Client: The target is a DUF2795 domain-containing protein from an Armatimonadota bacterium.

Target sequence: MGGGFGAFLAHSNIVNFIKDVDFPCSKQDLINHAEDHNAPQKIIEALEKLPDKEYTSIADVTENMVKSKV

Starting nanobody, numbered sequentially: QVQLVESGGGLVQAGGSLRLSCAASGYTGGIIIAGWFRQAPGKEREGVAAMDILFDEPLYADSVKGRFTISRDKGKNTVYLQMDSLKPEDTATYYCAALSLLRSGRFKTHWGQGTQVTVSS

Here is the predicted structure of the unmutated complex.
């Protein structure tokens, strides 16, 4: 696990499946992109729970996903 | 800006247990991973355990698997490290850390101040 989160990031799925999305985009755009990249169903289900809004960056997506889970 | 505050360190006999806590405050909405690192004198800092905040999926260093457990309390923005079957070689300063994904797409690691864990033989 080294001196930073590098190894864990290589293991993390959410960023890998939506990083290359063209922003701004819709929730459905995120879902389609993740499916095209063979995202696990848990990722798809998490994206489906997002609010229907325009997303402006990957950070905007992840912040909303964290808020929805809590 | 994120502040991380560790607690729970101390002196314990080999074979004993400690539970570390890390409370996060400030703007925490960008945090995607939280975890624990440790550093003994004269050694490089090494990762101990980390957890994906979205899915609560842990990852452990091989040296602590089966002995340490990372968990979190979603309602309190707090991450825990339960350390069981402690050995003298677990002696180190333990740091809580959190990884934020910034709006630019870059990552930023936030570090706590560290808490000392000393395991006597």
């Amino acid at each position: 696990m080294g001196g930073g989160f590098g190894a864990f990031l290589a293991h993390s799925n959410i960023v890998n499946f939506i990083k290359d999305v063209d922003f701004p985009c819709s929730k459905q755009d995120l879902i389609n992109h993740a499916e095209d990249h063979n995202a696990p169903q848990k990722i798809i289900e998490a994206l489906e729970k997002l609010p229907d809004k325009e997303y402006t960056s990957i950070a905007d997506v992840t912040e909303n996903m964290v808020k929805s889970k809590v | 800006q994120v502040q991380l505050v560790e607690s729970g360190g101390g002196l314990v006999q080999a074979g004993g247990s400690l539970r570390l806590s890390c409370a996060a405050s400030g703007y925490t909405g960008g945090i995607i991973i939280a975890g624990w690192f440790r550093q003994a004198p004269g050694k490089e800092r090494e990762g101990v355990a980390a957890m994906d905040i979205l899915f609560d999926e842990p990852l452990y260093a091989d040296s602590v698997k089966g002995r340490f457990t990372i968990s979190r309390d979603k309602g309190k923005n707090t991450v825990y490290l339960q350390m069981d079957s402690l050995k003298p070689e677990d002696t180190a300063t333990y740091y809580c850390a959190a990884l934020s994904l910034l709006r630019s797409g870059r990552f930023k690691t936030h570090w706590g101040q560290g808490t000392q864990v000393t395991v006597s033989s």

Consultant: Every structure and outcome here is computed rather than measured, with effects judged by comparing modelled interfaces.

Client: The first round is G29L, in the binder's CDR1, where the glycine only grazes target E63. What happens?

Consultant: The predicted effect is positive, and this design becomes the incumbent. Leucine rests against target E63, V66 and K67, probably supplying a nonpolar surface that glycine cannot. Binder K74 also no longer sits near the like-charged target K69.

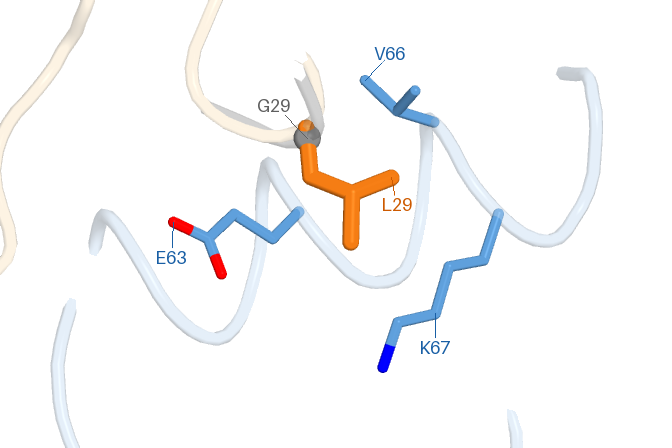
G29L beside target E63, V66 and K67, with the old side chain in gray, the new one in orange and target residues in blue. Dashes in these pictures mark polar contacts in a single prediction; the text goes by what most predictions agree on, which may be fewer bonds.

Client: What about L54R in CDR2? The leucine lies against target M65 and V66.

Consultant: It scores far below the incumbent. The model cannot place the binder reliably, so there are no new contacts to describe. Presumably a charged group suits this hydrophobic patch badly.

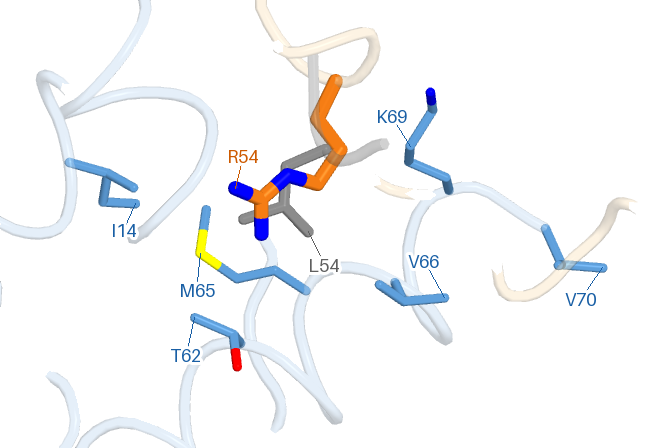
L54R with target I14, T62, M65, V66, K69 and V70.

Client: And I31Q? This CDR1 isoleucine makes only glancing contact with target V66.

Consultant: That is a poorer predicted binder. Glutamine is just as peripheral, and binder D52 even gains a hydrogen bond to target N13, so the contacts do not explain the decline.

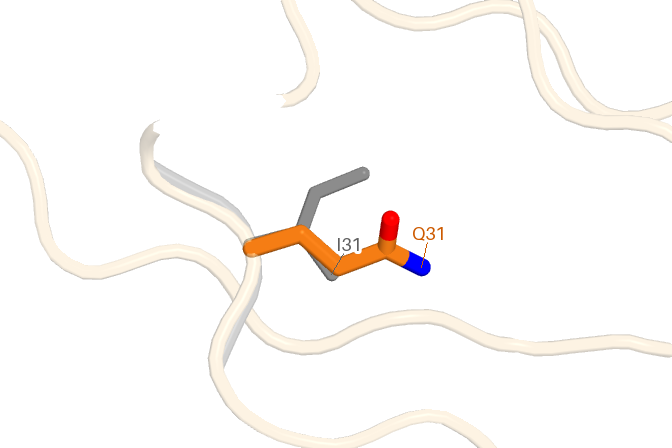
I31Q, with no target residue near enough to be drawn.

Client: L59R replaces a CDR2 leucine that leans on target F8. How does it compare?

Consultant: It scores level with the incumbent, which stays. Arginine keeps the F8 contact and adds packing and a hydrogen bond with target H11. Meanwhile binder I33 loses F8 and binder F107 loses target L9, so gains and losses may cancel.

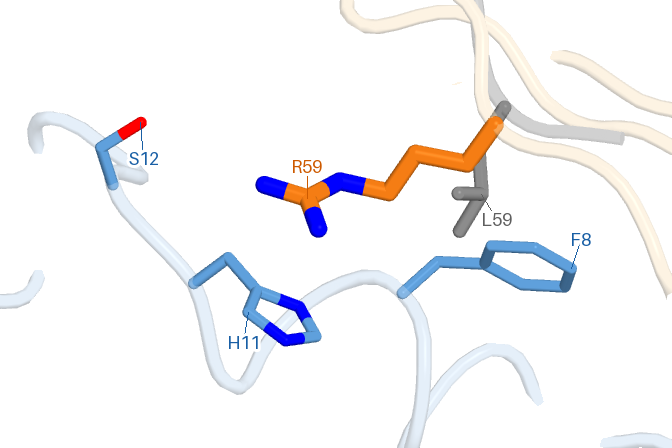
L59R with target F8, H11 and S12.

Client: Next is F55I, also in CDR2. The ring covers target K42, I43 and A46.

Consultant: The modelled interface improves, and the mutation is carried forward. Isoleucine retains K42 and I43 but gives up A46. Binder I32 and L54 now reach target T62, while L54 leaves V66. A smaller hydrophobic side chain may let the neighbouring loops settle more snugly.

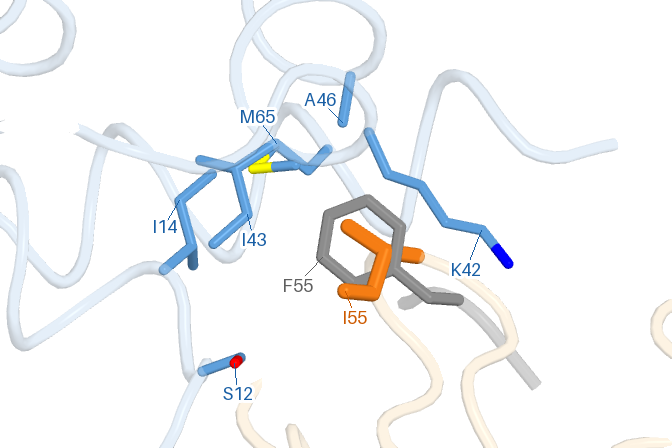
F55I among target S12, I14, K42, I43, A46 and M65.

Client: In CDR3, F107 sits against target L9. What does F107Y do?

Consultant: The predicted effect is neutral, so the incumbent stands. Tyrosine trades that packing for a light touch on target V15. The added hydroxyl appears to be tolerated without contributing anything useful.

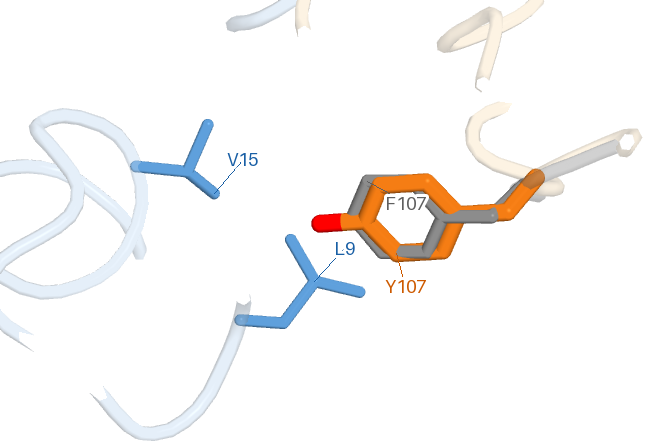
F107Y near target L9 and V15.

Client: Consider L29G+F107L. Binder L29 meets target E63, V66 and K67, and F107 meets L9.

Consultant: This pair is much less likely to bind, by the model. Both replacements merely brush the target, glycine at E63 and V66 and leucine at L9, and binder Y27 loses its packing against E63. Thinner contact at both sites is a plausible cause, though this round cannot divide the blame.

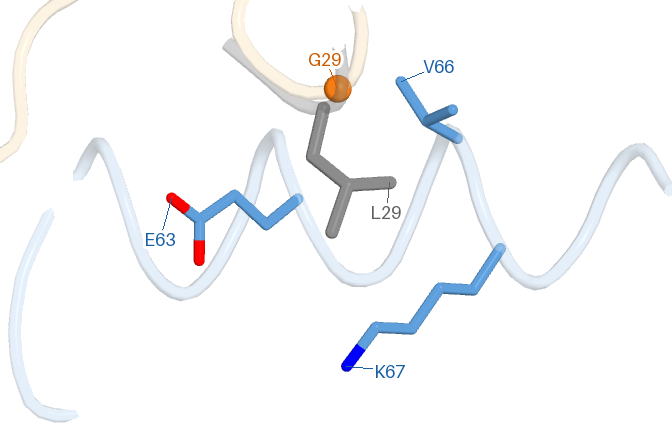
L29G with target E63, V66 and K67.

Client: How about L101V, where the CDR3 leucine touches target I58 and A59?

Consultant: The modelled interface deteriorates. Valine holds on to A59 alone, and binder F107 slips off target L9. Being one carbon shorter, valine probably lacks the reach to cover this part of the helix.

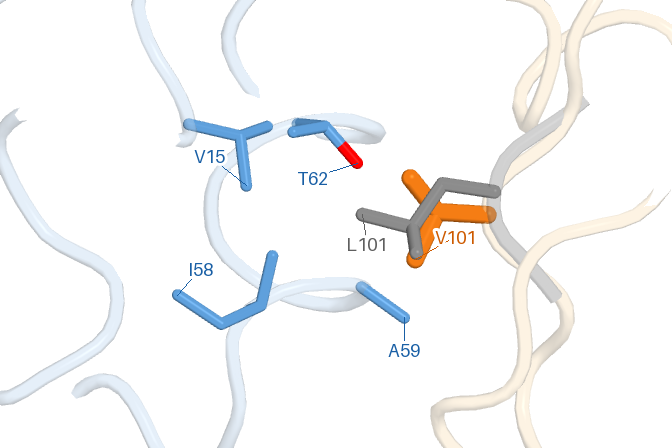
L101V with target V15, I58, A59 and T62.

Client: L99Y changes another CDR3 leucine, this one nestled against target F5 and L9.

Consultant: It is neither a better nor a poorer predicted binder, and is not kept. Tyrosine contacts the same residues, while binder R103 gains packing against target E63 and F107 loses L9. The site seems to accept either an aliphatic or an aromatic side chain.

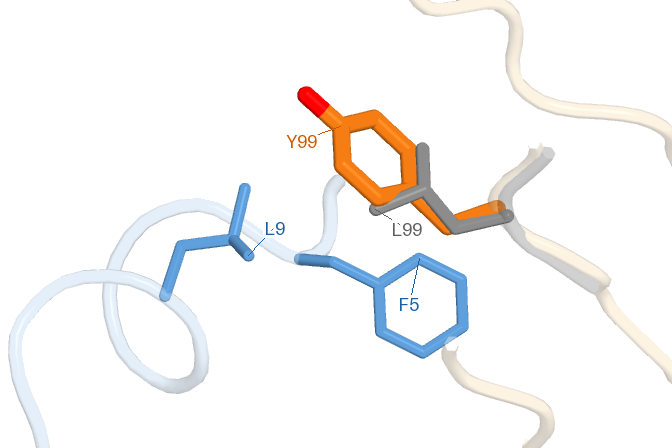
L99Y beside target F5 and L9.

Client: What about A34M+D56T? In CDR1, A34 skims target F5, and in CDR2, D56 forms a salt bridge with target K69.

Consultant: The pair scores above the incumbent and replaces it. Methionine still only skims F5. Position 56 exchanges the salt bridge for a backbone hydrogen bond with target K42, and binder Y27 loses packing against E63. An exposed salt bridge may be worth little, since water competes for both charges, but neither mutation can be credited separately.

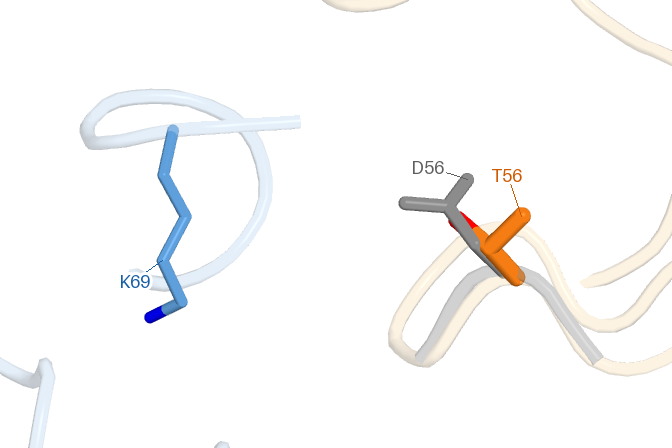
D56T with target K69.

Client: Now L54E. In the incumbent, this leucine rests on target T62 and M65.

Consultant: The predicted effect is strongly negative. The binder shifts its pose, leaving glutamate just within reach of target N13. Binder S104 and F107 find target K49 and M65 respectively, but Y27 loses its hydrogen bond to E63, and L29 loses E63 and V66. With arginine also faring badly, the site probably rejects charge of either sign.

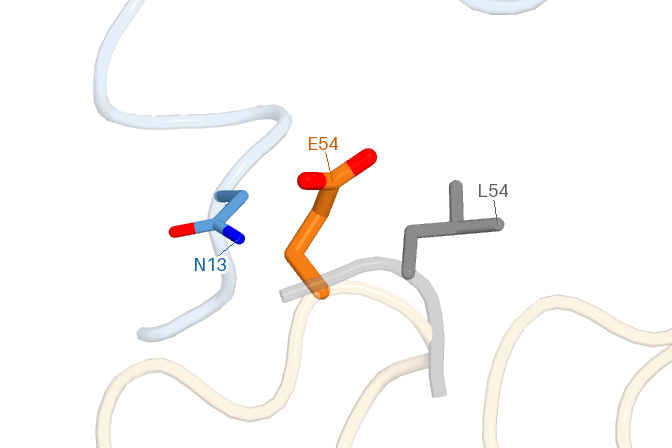
L54E near target N13, with the earlier binder overlaid on the new pose.

Client: And I33M? This CDR1 isoleucine spans target F5, F8 and L9.

Consultant: The design is about as likely to bind, by the model, so the incumbent remains. Methionine keeps only F5. Binder F37 picks up F8 and W111 reaches target G3, while D52 loses F8 and N13, and F107 loses L9. The hydrophobic contacts seem to be redistributed at little net cost.

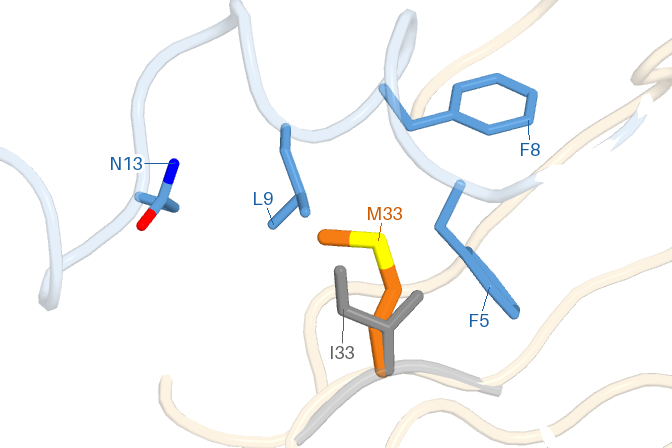
I33M with target F5, F8, L9 and N13.

Client: G35V alters a binder glycine at the end of CDR1 that has only faint contact with target F5.

Consultant: It scores below the incumbent. Valine does press against F5 and F8, and binder E57 adds packing with target K42. However, F37 loses target G3, and D52 loses both F8 and its hydrogen bond to N13. The added bulk may push neighbours off their partners.

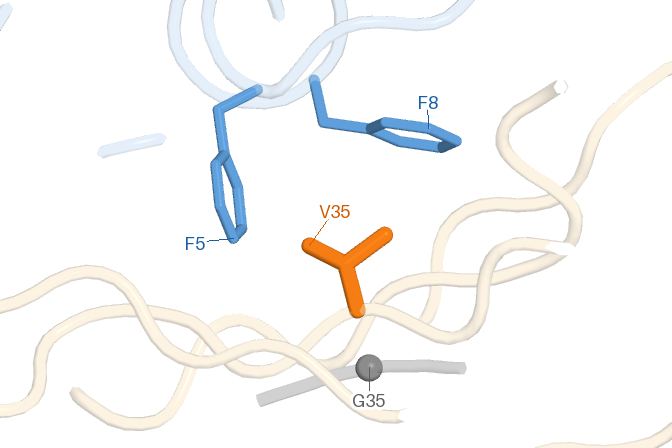
G35V next to target F5 and F8.

Client: What does D52N do? The CDR2 aspartate touches target F8 and hydrogen-bonds to N13.

Consultant: The modelled interface deteriorates sharply. Asparagine gives up both contacts and bonds to the backbone of target S12 instead. It is nearly the same size, but swaps a charged acceptor oxygen for a donor group, which may change the partners it favors. Losing the N13 bond cannot be the whole explanation, since I33M loses it harmlessly.

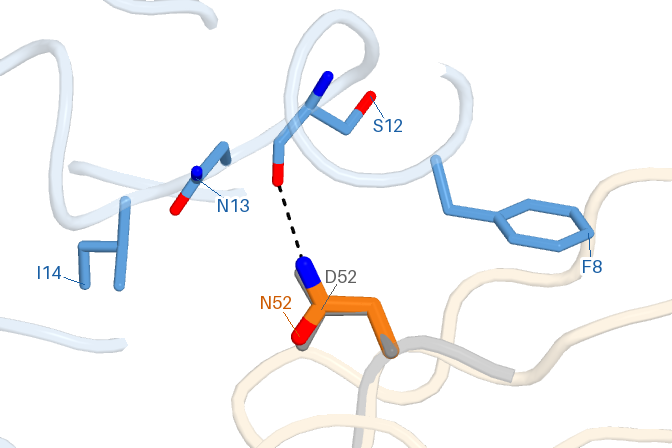
D52N with target F8, S12, N13 and I14.

Client: Next, A98F in CDR3, where the alanine is at the fringe of target F5.

Consultant: That is a far poorer predicted binder. The ring gains no real contact with F5, and binder I55 loses its packing against target K42. The contacts hardly explain so large a drop; perhaps the bulk disturbs the base of CDR3.

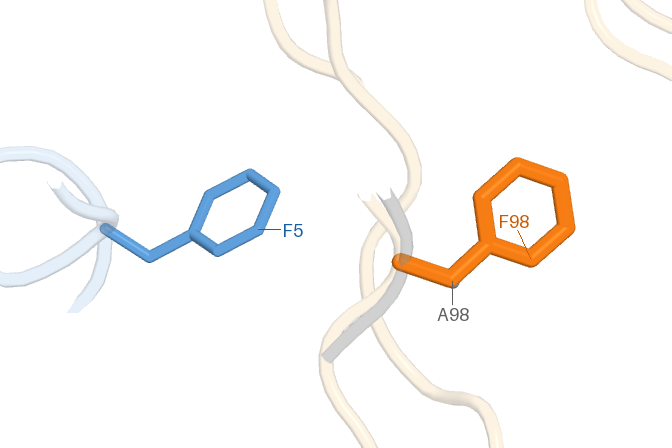
A98F near target F5.

Client: What about F107L alone, replacing the ring that lies on target L9?

Consultant: The predicted effect is negative, though milder than with L29G alongside it. Leucine scarcely reaches L9. Tyrosine also loosens that contact yet is tolerated, so aromatic size or shape may matter more than the L9 contact itself.

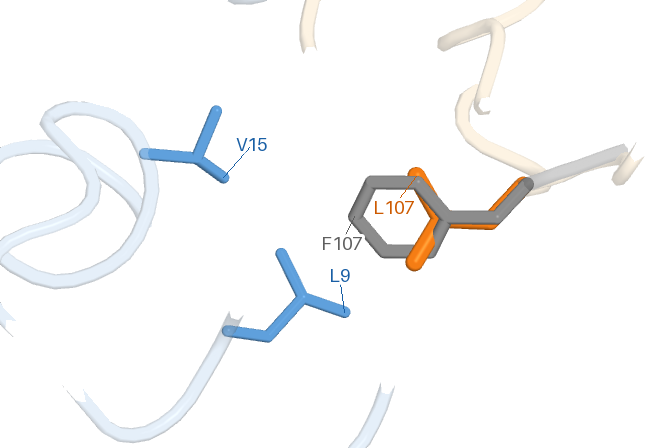
F107L with target L9 and V15.

Client: Take I33M+D52N together. Binder I33 contacts target F5, F8 and L9, while D52 contacts F8 and bonds to N13.

Consultant: The combination scores far below the incumbent. Methionine keeps all the isoleucine's partners this time, but asparagine again turns to target S12, and binder E57 loses its salt bridge with K42. Given how each mutation fares alone, D52N is the likely cause.

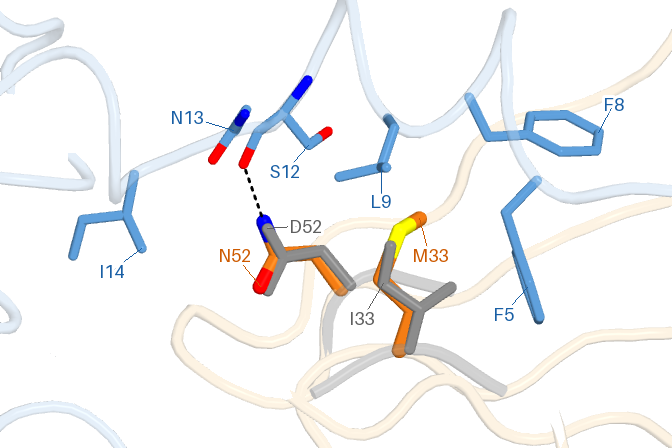
I33M+D52N with target F5, F8, L9, S12, N13 and I14.

Client: How does L29T fare? The leucine lies along target E63, V66 and K67.

Consultant: It is far less likely to bind, by the model. Threonine only brushes those residues. Binder Y27 loses its hydrogen bond to E63, and both I33 and D52 lose target F8. Like glycine, threonine seems too short to brace this edge, and it is more polar than leucine.

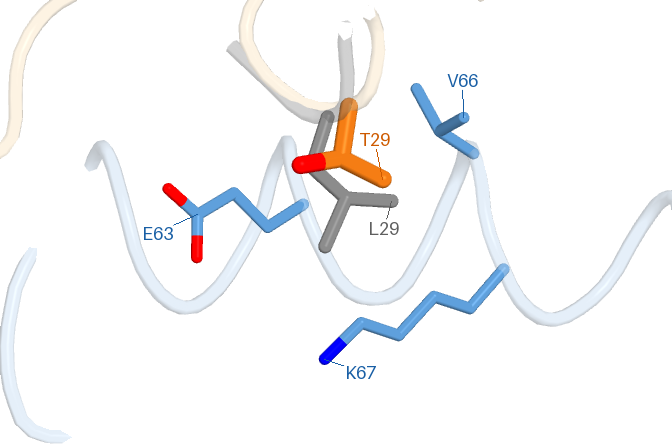
L29T beside target E63, V66 and K67.

Client: And I33F+L101S? Binder I33 meets target F5, F8 and L9, and L101 meets I58 and A59.

Consultant: The modelled interface deteriorates greatly. Phenylalanine retains the isoleucine's partners, whereas serine makes only marginal contact with target I58, A59 and T62. Binder T56 gains a hydrogen bond to target K69, but D52 loses F8 and N13, and F107 loses L9. The valine result makes the shortening at 101 suspect, although crowding by phenylalanine cannot be excluded.

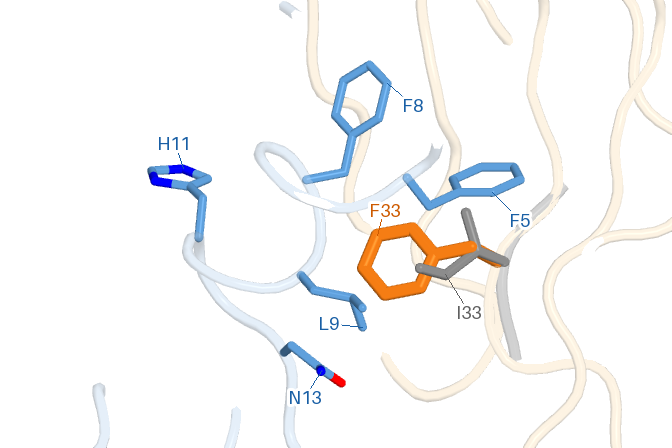
I33F with target F5, F8, L9, H11 and N13.

Client: Which design comes out best overall?

Consultant: The one carrying G29L+A34M+F55I+D56T. It is a far better predicted binder than the start, with a moderately confident modelled interface.

Final sequence: QVQLVESGGGLVQAGGSLRLSCAASGYTLGIIIMGWFRQAPGKEREGVAAMDILITEPLYADSVKGRFTISRDKGKNTVYLQMDSLKPEDTATYYCAALSLLRSGRFKTHWGQGTQVTVSS

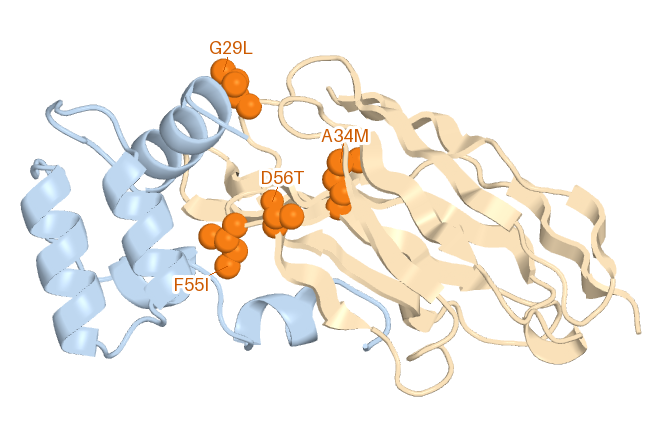
The final complex, with the target in pale blue, the binder in pale orange and side chains that differ from the start as orange spheres.

Client: So what does this target want from a binder?

Consultant: The predictions favor hydrophobic cover over target F5, F8 and L9, supplied by binder I33, F37, A50, L59, L99 and F107. There is some latitude: methionine is tolerated at 33, arginine at 59 and tyrosine at 99 or 107, but position 107 prefers an aromatic ring to leucine.

Along the target helix from I58 to K67, they favor leucines at binder positions 29, 54 and 101, with Y27 and R103 making polar contacts to E63. Near target K42, they favor isoleucine over phenylalanine at 55, beside the E57 salt bridge and T56, whose benefit is seen only together with M34. Aspartate is preferred at 52, facing target F8 and N13.

The predictions argue against charge at 54, shorter side chains at 29 or 101, added bulk at 35 or 98, glutamine at 31 and asparagine at 52.